# Minibinder replacements against a GFA family protein

The target is a GFA family protein from a Gammaproteobacteria bacterium.

Target sequence: MIKHQGGCHCGRIRFEVLAPEVITVSQCNCSICSKSGYLGLIVPRDRFTLTSGEECLGEYTFNTGIAKHLFCTTCGIKSFYIPRSHPDGVSINARCLDRGTVKEMTIKQFDGQNWERYYLEGRAEEYPGKSRNAWQGPAADTEQA

Starting binder: VKEELFRLAREIPDAAELRRRLLDRLDRVPDDAELRDAILALFLHMLRAGKRDPSRRDDFFAVMSAIYLRYVDRFAQDDTFHSYGAFLFN

This is the structural model for those sequences.
Amino acid sequence: MIKHQGGCHCGRIRFEVLAPEVITVSQCNCSICSKSGYLGLIVPRDRFTLTSGEECLGEYTFNTGIAKHLFCTTCGIKSFYIPRSHPDGVSINARCLDRGTVKEMTIKQFDGQNWERYYLEGRAEEYPGKSRNAWQGPAADTEQA
Amino acid sequence: VKEELFRLAREIPDAAELRRRLLDRLDRVPDDAELRDAILALFLHMLRAGKRDPSRRDDFFAVMSAIYLRYVDRFAQDDTFHSYGAFLFN
């Protein structure tokens, strides 16, 4: 475990996170993660410290309002997320980590559009772990194994 | 182990007590492969149970999230385990 530092683009939001030098992150094909370029690193909340910029956090919700997305109100960057329903964990955008502390990053594809269906259909072991063509609207139903 | 975990999920309505009991039992599984399989089976059980009974869904997701965070250091590179984290915290 080492201390990583990160934040938004304008520098108003800063944070620290304890994580390994080799991290595993998810790239989700859901609409907001795709549009924001989010690479999710999930850690226990006690490994995360917001060091400045709490007053600069904006909140965006859509659909059911369950997922709440945080962003910097000055530069728009979504650098981390703390779900109200799961306050024991933090999701961090690994793209927002300062250079120099991450030695290796494994990016796992996550098909947020179809994942639950695979698992509810009793086919969890067959889930391919990635999505192809997640950016194409008509091709969203052509998930590849 | 799996049958005991499933029984606890059926019988314990309180999310905090369920979380405590499930973590306590999982912490006693010494073999990583057995522990991984037990966690993933339990995750699927609770995902299905929450779909069947939506009034329990938020509680089950909170319990699943706690279990995920407890074992994330051990299983972060496992494709299936990681995908539950991506689902729960997305």
């Amino acid at each position: 475990m080492i201390k990583h530092q990160g934040g938004c683009h304008c520098g108003r939001i800063r944070f620290e996170v304890l994580a390994p030098e080799v991290i595993t992150v998810s790239q989700c094909n859901c609409s907001i993660c795709s549009k924001s370029g989010y690479l999710g690193l999930i850690v226990p909340r006690d490994r995360f410290t917001l060091t400045s910029g709490e007053e600069c956090l904006g909140e965006y919700t859509f659909n059911t309002g369950i997922a709440k997305h945080l962003f910097c109100t000055t530069c728009g960057i979504k650098s981390f997320y703390i779900p109200r329903s799961h306050p024991d964990g933090v999701s961090i955008n690994a793209r927002c980590l300062d250079r120099g502390t991450v030695k290796e990053m494994t990016i796992k594809q996550f098909d947020g559009q179809n994942w639950e269906r695979y698992y509810l259909e009793g086919r969890a072991e067959e889930y391919p772990g990635k999505s192809r063509n997640a950016w194409q609207g008509p091709a969203a139903d052509t998930e590849q194994a | 182990v799996k049958e005991e975990l499933f029984r606890l999920a059926r019988e314990i309505p309180d999310a905090a007590e369920l979380r405590r009991r499930l973590l306590d039992r999982l912490d006693r599984v010494p073999d990583d492969a057995e522990l991984r399989d037990a966690i993933l089976a339990l995750f699927l059980h609770m995902l299905r149970a929450g779909k069947r009974d939506p009034s329990r869904r938020d509680d089950f997701f909170a319990v699943m999230s706690a279990i995920y965070l407890r074992y994330v250091d051990r299983f972060a590179q496992d494709d299936t385990f990681h995908s539950y984290g991506a689902f729960l915290f997305n």

All structures and binding effects here are computed estimates that only experiments could confirm.

## 1. Ala86 to Phe

Does changing the binder's Ala86 to Phe improve affinity over the starting design?

Result: No, predicted affinity is poorer. In helix 5, alanine touches only target Phe110, while the ring also reaches Val25, Ser26, Ile42 and Lys108. Contacts shift elsewhere, with binder Leu47 leaving target Trp115, but nothing clearly explains the loss. The start remains the working design.

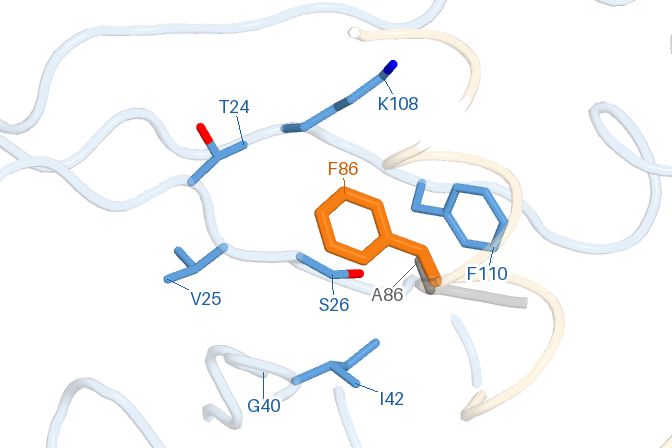
Ala86 to Phe near target Val25, Ile42 and Phe110, with the old side chain gray, the new orange and target residues blue. Only one of the repeated predictions is pictured each time, with dashes for its possible hydrogen bonds; the discussion ignores those that don't recur across predictions.

## 2. Lys51 to Arg, Ala86 to His, Phe87 to Leu

After these replacements, does the binder bind more or less avidly?

Result: Far less avidly, the prediction suggests, and no reliable pose emerges. Originally, Lys51 in helix 3 touches target Leu120, and Phe87 in helix 5 lies against target Phe110, Trp115 and Glu116. Polar histidine and smaller leucine may suit that aromatic patch poorly, but their effects cannot be separated.

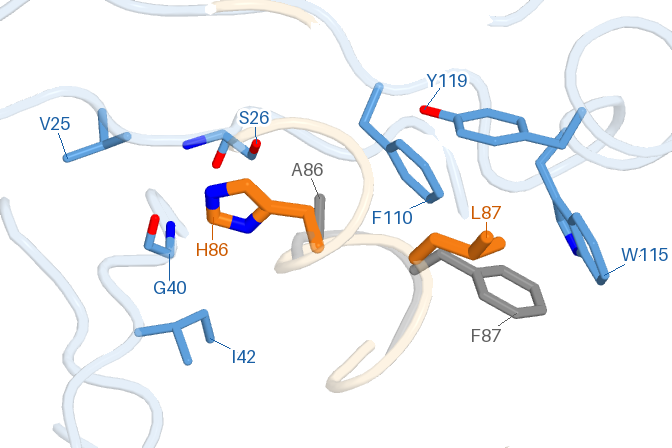
Ala86 to His and Phe87 to Leu near target Phe110 and Trp115.

## 3. Leu44 to Phe, Leu69 to Pro, Leu88 to Tyr

How do these replacements affect affinity?

Result: Predicted affinity falls sharply, leaving the binder's placement uncertain. In the working design, Leu44 meets target Tyr119, Leu69 meets target Pro44, Asp88 and Gly89, and Leu88 grazes target His86. Proline lacks the backbone NH that helices use for hydrogen bonding, so disruption of helix 4 is one possible cause.

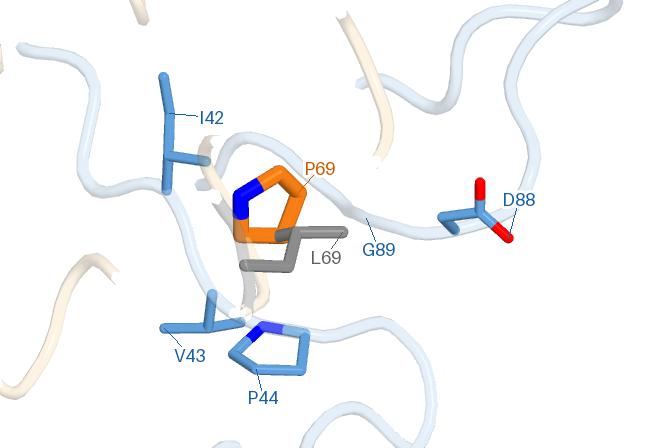
Leu69 to Pro near target Pro44, Asp88 and Gly89.

## 4. His82 to Leu

Is this candidate a poorer binder than the working design?

Result: No, it is predicted to be equivalent, and is not adopted. Leucine in helix 5 keeps histidine's contacts with target Thr24 and Lys108 but loses Val25 and Ser26, which therefore seem dispensable partners for this position.

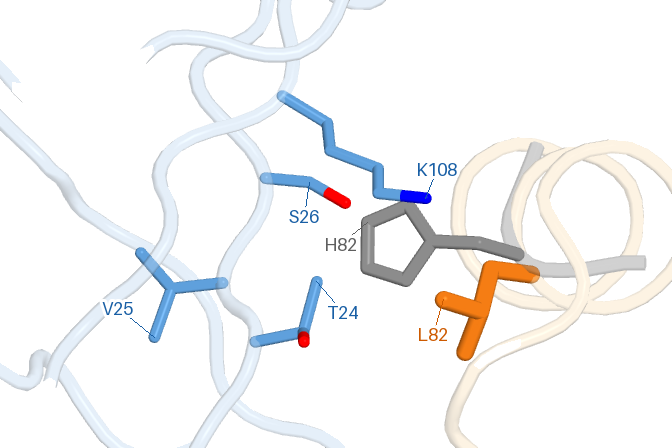
His82 to Leu beside target Thr24, Val25, Ser26 and Lys108.

## 5. Ala86 to Glu

Does this replacement give better affinity than the working design has?

Result: No, computed affinity is poorer. Glutamate keeps the contact with target Phe110 and adds a hydrogen bond to target Ser26. That bond may not repay the cost of stripping water from a charge beside a nonpolar surface.

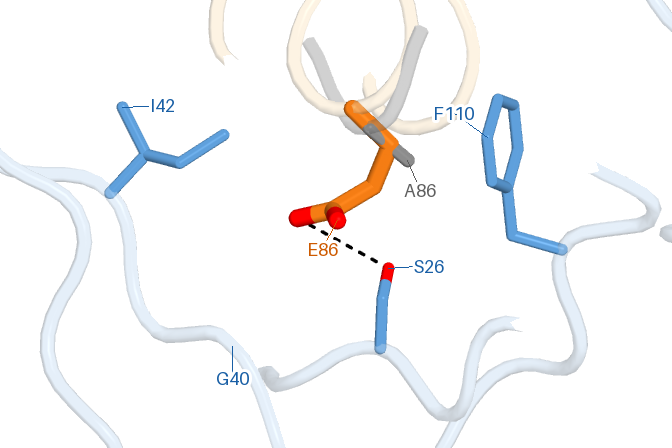
Ala86 to Glu near target Ser26 and Phe110.

## 6. Phe87 to Met

With this replacement, is binding more or less avid?

Result: Apparently neither; modelled binding looks unchanged, so Phe87 stays. Methionine still rests on target Phe110 and Trp115, though no longer Glu116. A flexible nonpolar chain can seemingly stand in for the ring.

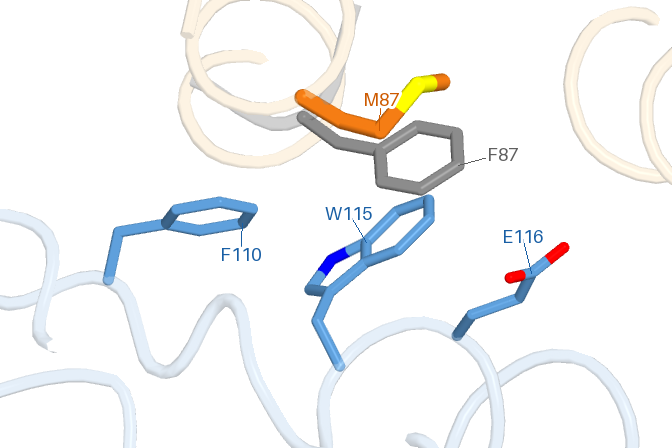
Phe87 to Met beside target Phe110, Trp115 and Glu116.

## 7. His82 to Tyr

What effect does this replacement have on affinity?

Result: Predicted affinity decreases. Tyrosine retains histidine's contacts and adds hydrogen bonding to the backbone at target Thr24 and Ser26. The contacts do not explain the decline.

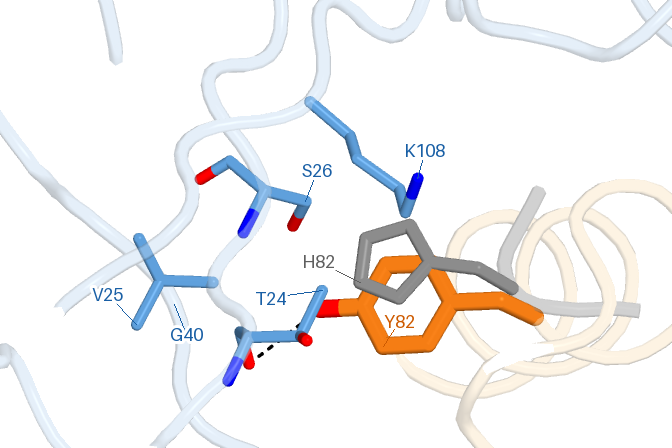
His82 to Tyr near target Thr24, Ser26 and Lys108.

## 8. Met64 to Glu, Gln77 to Asn, Ser83 to Asp

Does this candidate bind more poorly than the working design?

Result: No, it is computed to be equivalent, and is set aside. Position 64 has no lasting target contact either way, and loop position 77 loses its faint touch on target Thr24 and Lys108. In helix 5, Asp83 trades serine's hydrogen bonds to target Trp115 and Tyr119 for a salt bridge with Lys108, perhaps an even exchange.

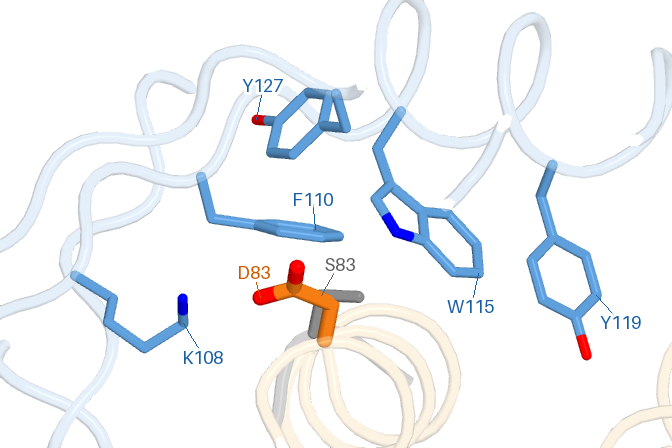
Ser83 to Asp near target Lys108, Trp115 and Tyr119.

## 9. Leu44 to Val, Thr80 to Met, Gly85 to Ala

Do these replacements give better affinity than the working design has?

Result: No, predicted affinity is much poorer, with no dependable binding arrangement. Leu44 and Thr80 originally meet target Tyr119 from helices 3 and 5, while Gly85 skims target Ile42. Reshaping both Tyr119 partners or crowding the glycine site could each contribute.

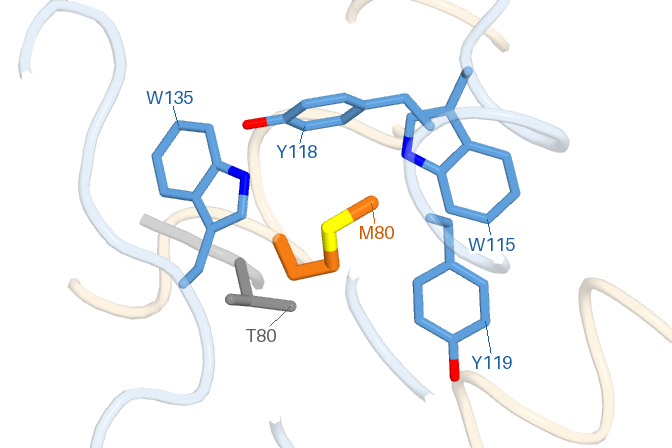
Thr80 to Met near target Trp115 and Tyr119.

## 10. Tyr68 to Glu, Asp73 to Asn, Phe87 to Leu

After these replacements, is binding more or less avid?

Result: Much less avid in the model, which cannot place the binder reliably. In helix 4, the changes remove a ring that rests on target Ile42 and a charge that pairs with target Arg47. Leu87 again accompanies a large loss, but is never tested alone.

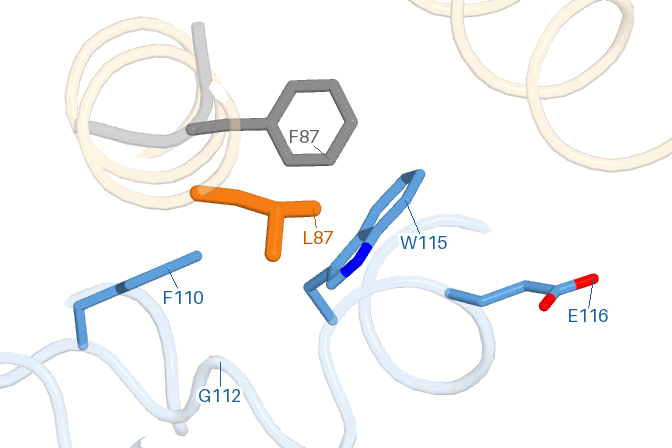
Phe87 to Leu near target Phe110, Trp115 and Glu116.

## 11. Leu47 to Val, Ala62 to Leu, Asp73 to Asn

What do these replacements do to affinity?

Result: Computed affinity decreases. The shorter Val47 in helix 3 keeps target Leu120 but loses Trp115, while position 62 stays marginal near target His86. Neutral Asn73 touches target Met1 instead of forming a salt bridge with Arg47. Either lost interaction might matter.

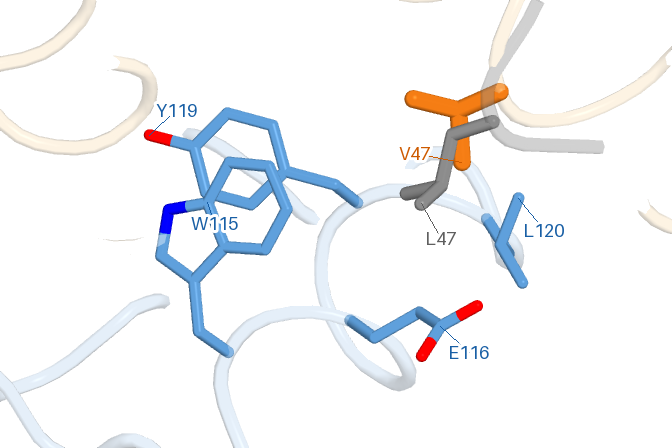
Leu47 to Val near target Trp115 and Leu120.

## 12. Ser65 to Ala, His82 to Gln, Ala86 to Phe

Is this candidate a poorer binder than the working design?

Result: No, it is predicted to be equivalent, so the working design stands. Ala65 touches target His86 without serine's hydrogen bond, and Gln82 only brushes target Lys108. Phe86 makes the same contacts as in candidate 1 without the overall penalty, suggesting that its value depends on surrounding binder residues.

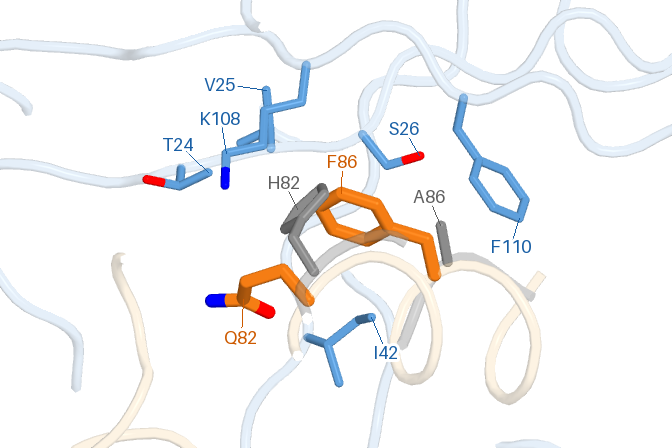
Ala86 to Phe and His82 to Gln near target Val25, Lys108 and Phe110.

## 13. Lys51 to Leu, Ser65 to His, Val72 to Lys

Do these replacements improve on the working design's affinity?

Result: No, predicted affinity is far poorer, and the pose is unresolved. Lys51 originally touches target Leu120. In helix 4, bulky histidine may crowd serine's partner, target His86, while Lys72 brings charge where valine grazes nonpolar target Ile42 and Pro44. No single cause is established.

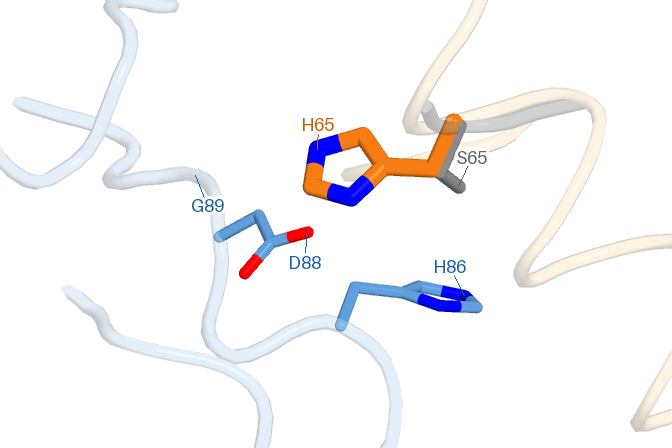
Ser65 to His, overlaid on the earlier design's pose, near target His86, Asp88 and Gly89.

## 14. Leu47 to Gln, Arg48 to Ser, Phe87 to Tyr

With these replacements, does the binder bind more or less avidly?

Result: Far less avidly, by prediction, with no trustworthy pose. Leu47 and Phe87 both originally contact target Trp115, while Arg48 lightly touches target Tyr119, Leu120 and Gly122. Adding polar groups around the tryptophan may be costly.

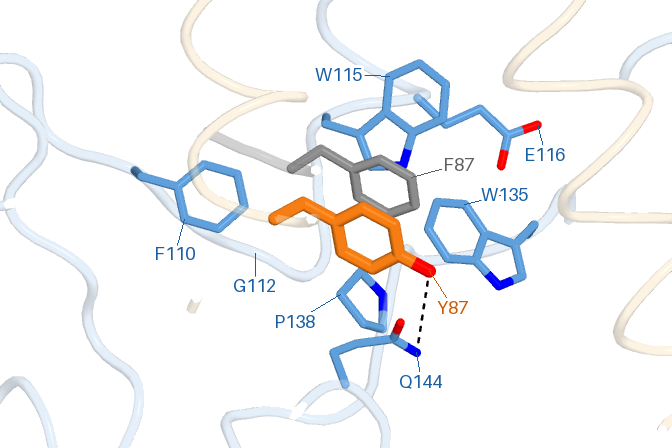
Phe87 to Tyr near target Phe110, Trp115 and Glu116.

## 15. Lys51 to Tyr, Tyr84 to Arg, Phe89 to Met

How does affinity respond to these replacements?

Result: Modelled affinity drops steeply, and no convincing complex forms. Besides altering the contact with target Leu120, the changes remove helix 5 rings that lie against target Trp115 and Tyr119 (Tyr84) and target Ile42 and His86 (Phe89). Lost aromatic packing is a plausible cause.

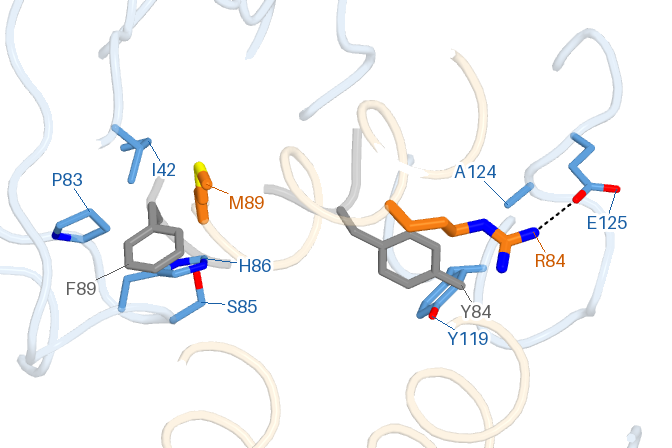
Phe89 to Met and Tyr84 to Arg near target Ile42, His86 and Tyr119.

## 16. Leu69 to Val

Is this candidate a poorer binder than the working design?

Result: No, it is predicted to bind better and becomes the working design. Valine keeps target Pro44 and Asp88 but releases Gly89, and hydrogen bonds from binder Ser65 to target His86 and binder Ser83 to target Tyr119 disappear. A shorter nonpolar side chain may seat helix 4 more comfortably, though the contacts alone do not explain the gain.

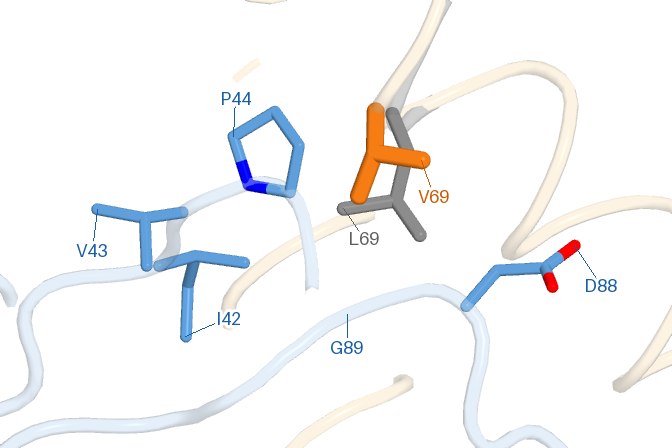
Leu69 to Val near target Pro44, Asp88 and Gly89.

## 17. Ser83 to Asp, Tyr84 to Phe, Ala86 to Phe

Do these replacements give better affinity than the Val69 working design has?

Result: Yes, predicted affinity is better, and all are kept. Asp83 exchanges a hydrogen bond to target Trp115 for a salt bridge with Lys108, while packing against Phe110 and Trp115. Phe84 retains target Trp115 and Tyr119, so the hydroxyl seems unnecessary for that packing.

Phe86 still touches target Ser26, Ile42 and Phe110, but now reaches Cys28 and Gly40 instead of the Val25 and Lys108 it met in earlier candidates. Helix 3 gains contacts with target Tyr119 and Leu120, while salt bridges to target Asp88 and Glu116 are lost. The ring may fit better in this setting, but the credit belongs to the combination.

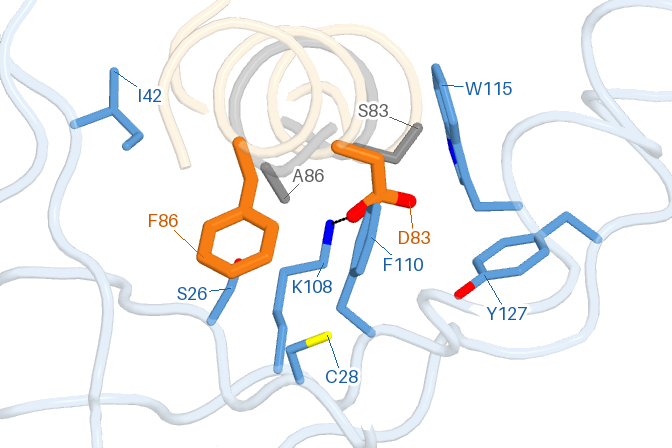
Ser83 to Asp and Ala86 to Phe near target Cys28, Ile42, Lys108 and Phe110.

## What the predictions favor

The best design carries Val69, Asp83, Phe84 and Phe86, and is predicted to bind far better than the start, with a confidently modelled interface.

Final binder: VKEELFRLAREIPDAAELRRRLLDRLDRVPDDAELRDAILALFLHMLRAGKRDPSRRDDFFAVMSAIYVRYVDRFAQDDTFHDFGFFLFN

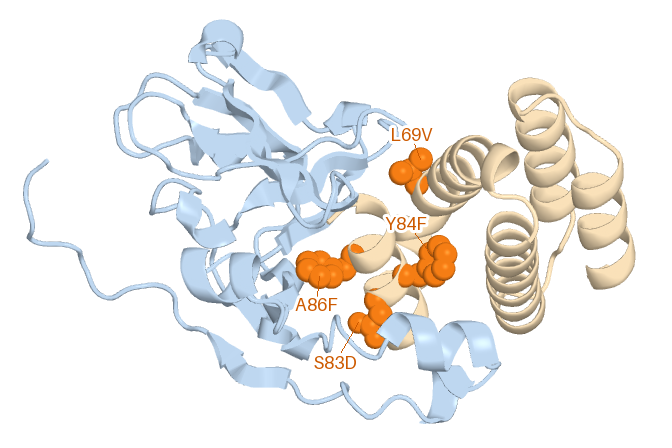
The final complex, with the target pale blue, the binder pale orange and side chains that differ from the start as orange spheres.

The predictions favor a largely nonpolar core. In binder helix 5, Phe84, Phe86, Phe87 and Phe89 cover target Ile42, Phe110, Trp115 and Tyr119, with methionine tolerated at 87. In helix 3, Leu44 and Leu47 lie against target Tyr119 and Leu120. In helix 4, compact valine at 69 suits target Pro44 and Asp88.

Complementary charges surround this core: binder Asp73 pairs with target Arg47, Asp79 and Asp83 with target Lys108, Arg36 with target Glu125, and Lys51 with target Glu116.

The predictions disfavor Glu86, Tyr82 and Phe86 added alone to the start, even though each adds interactions. More tentatively, since these changes come only in groups, they argue against proline in helix 4, bulk at 65, and most polar substitutes for the nonpolar and aromatic core residues.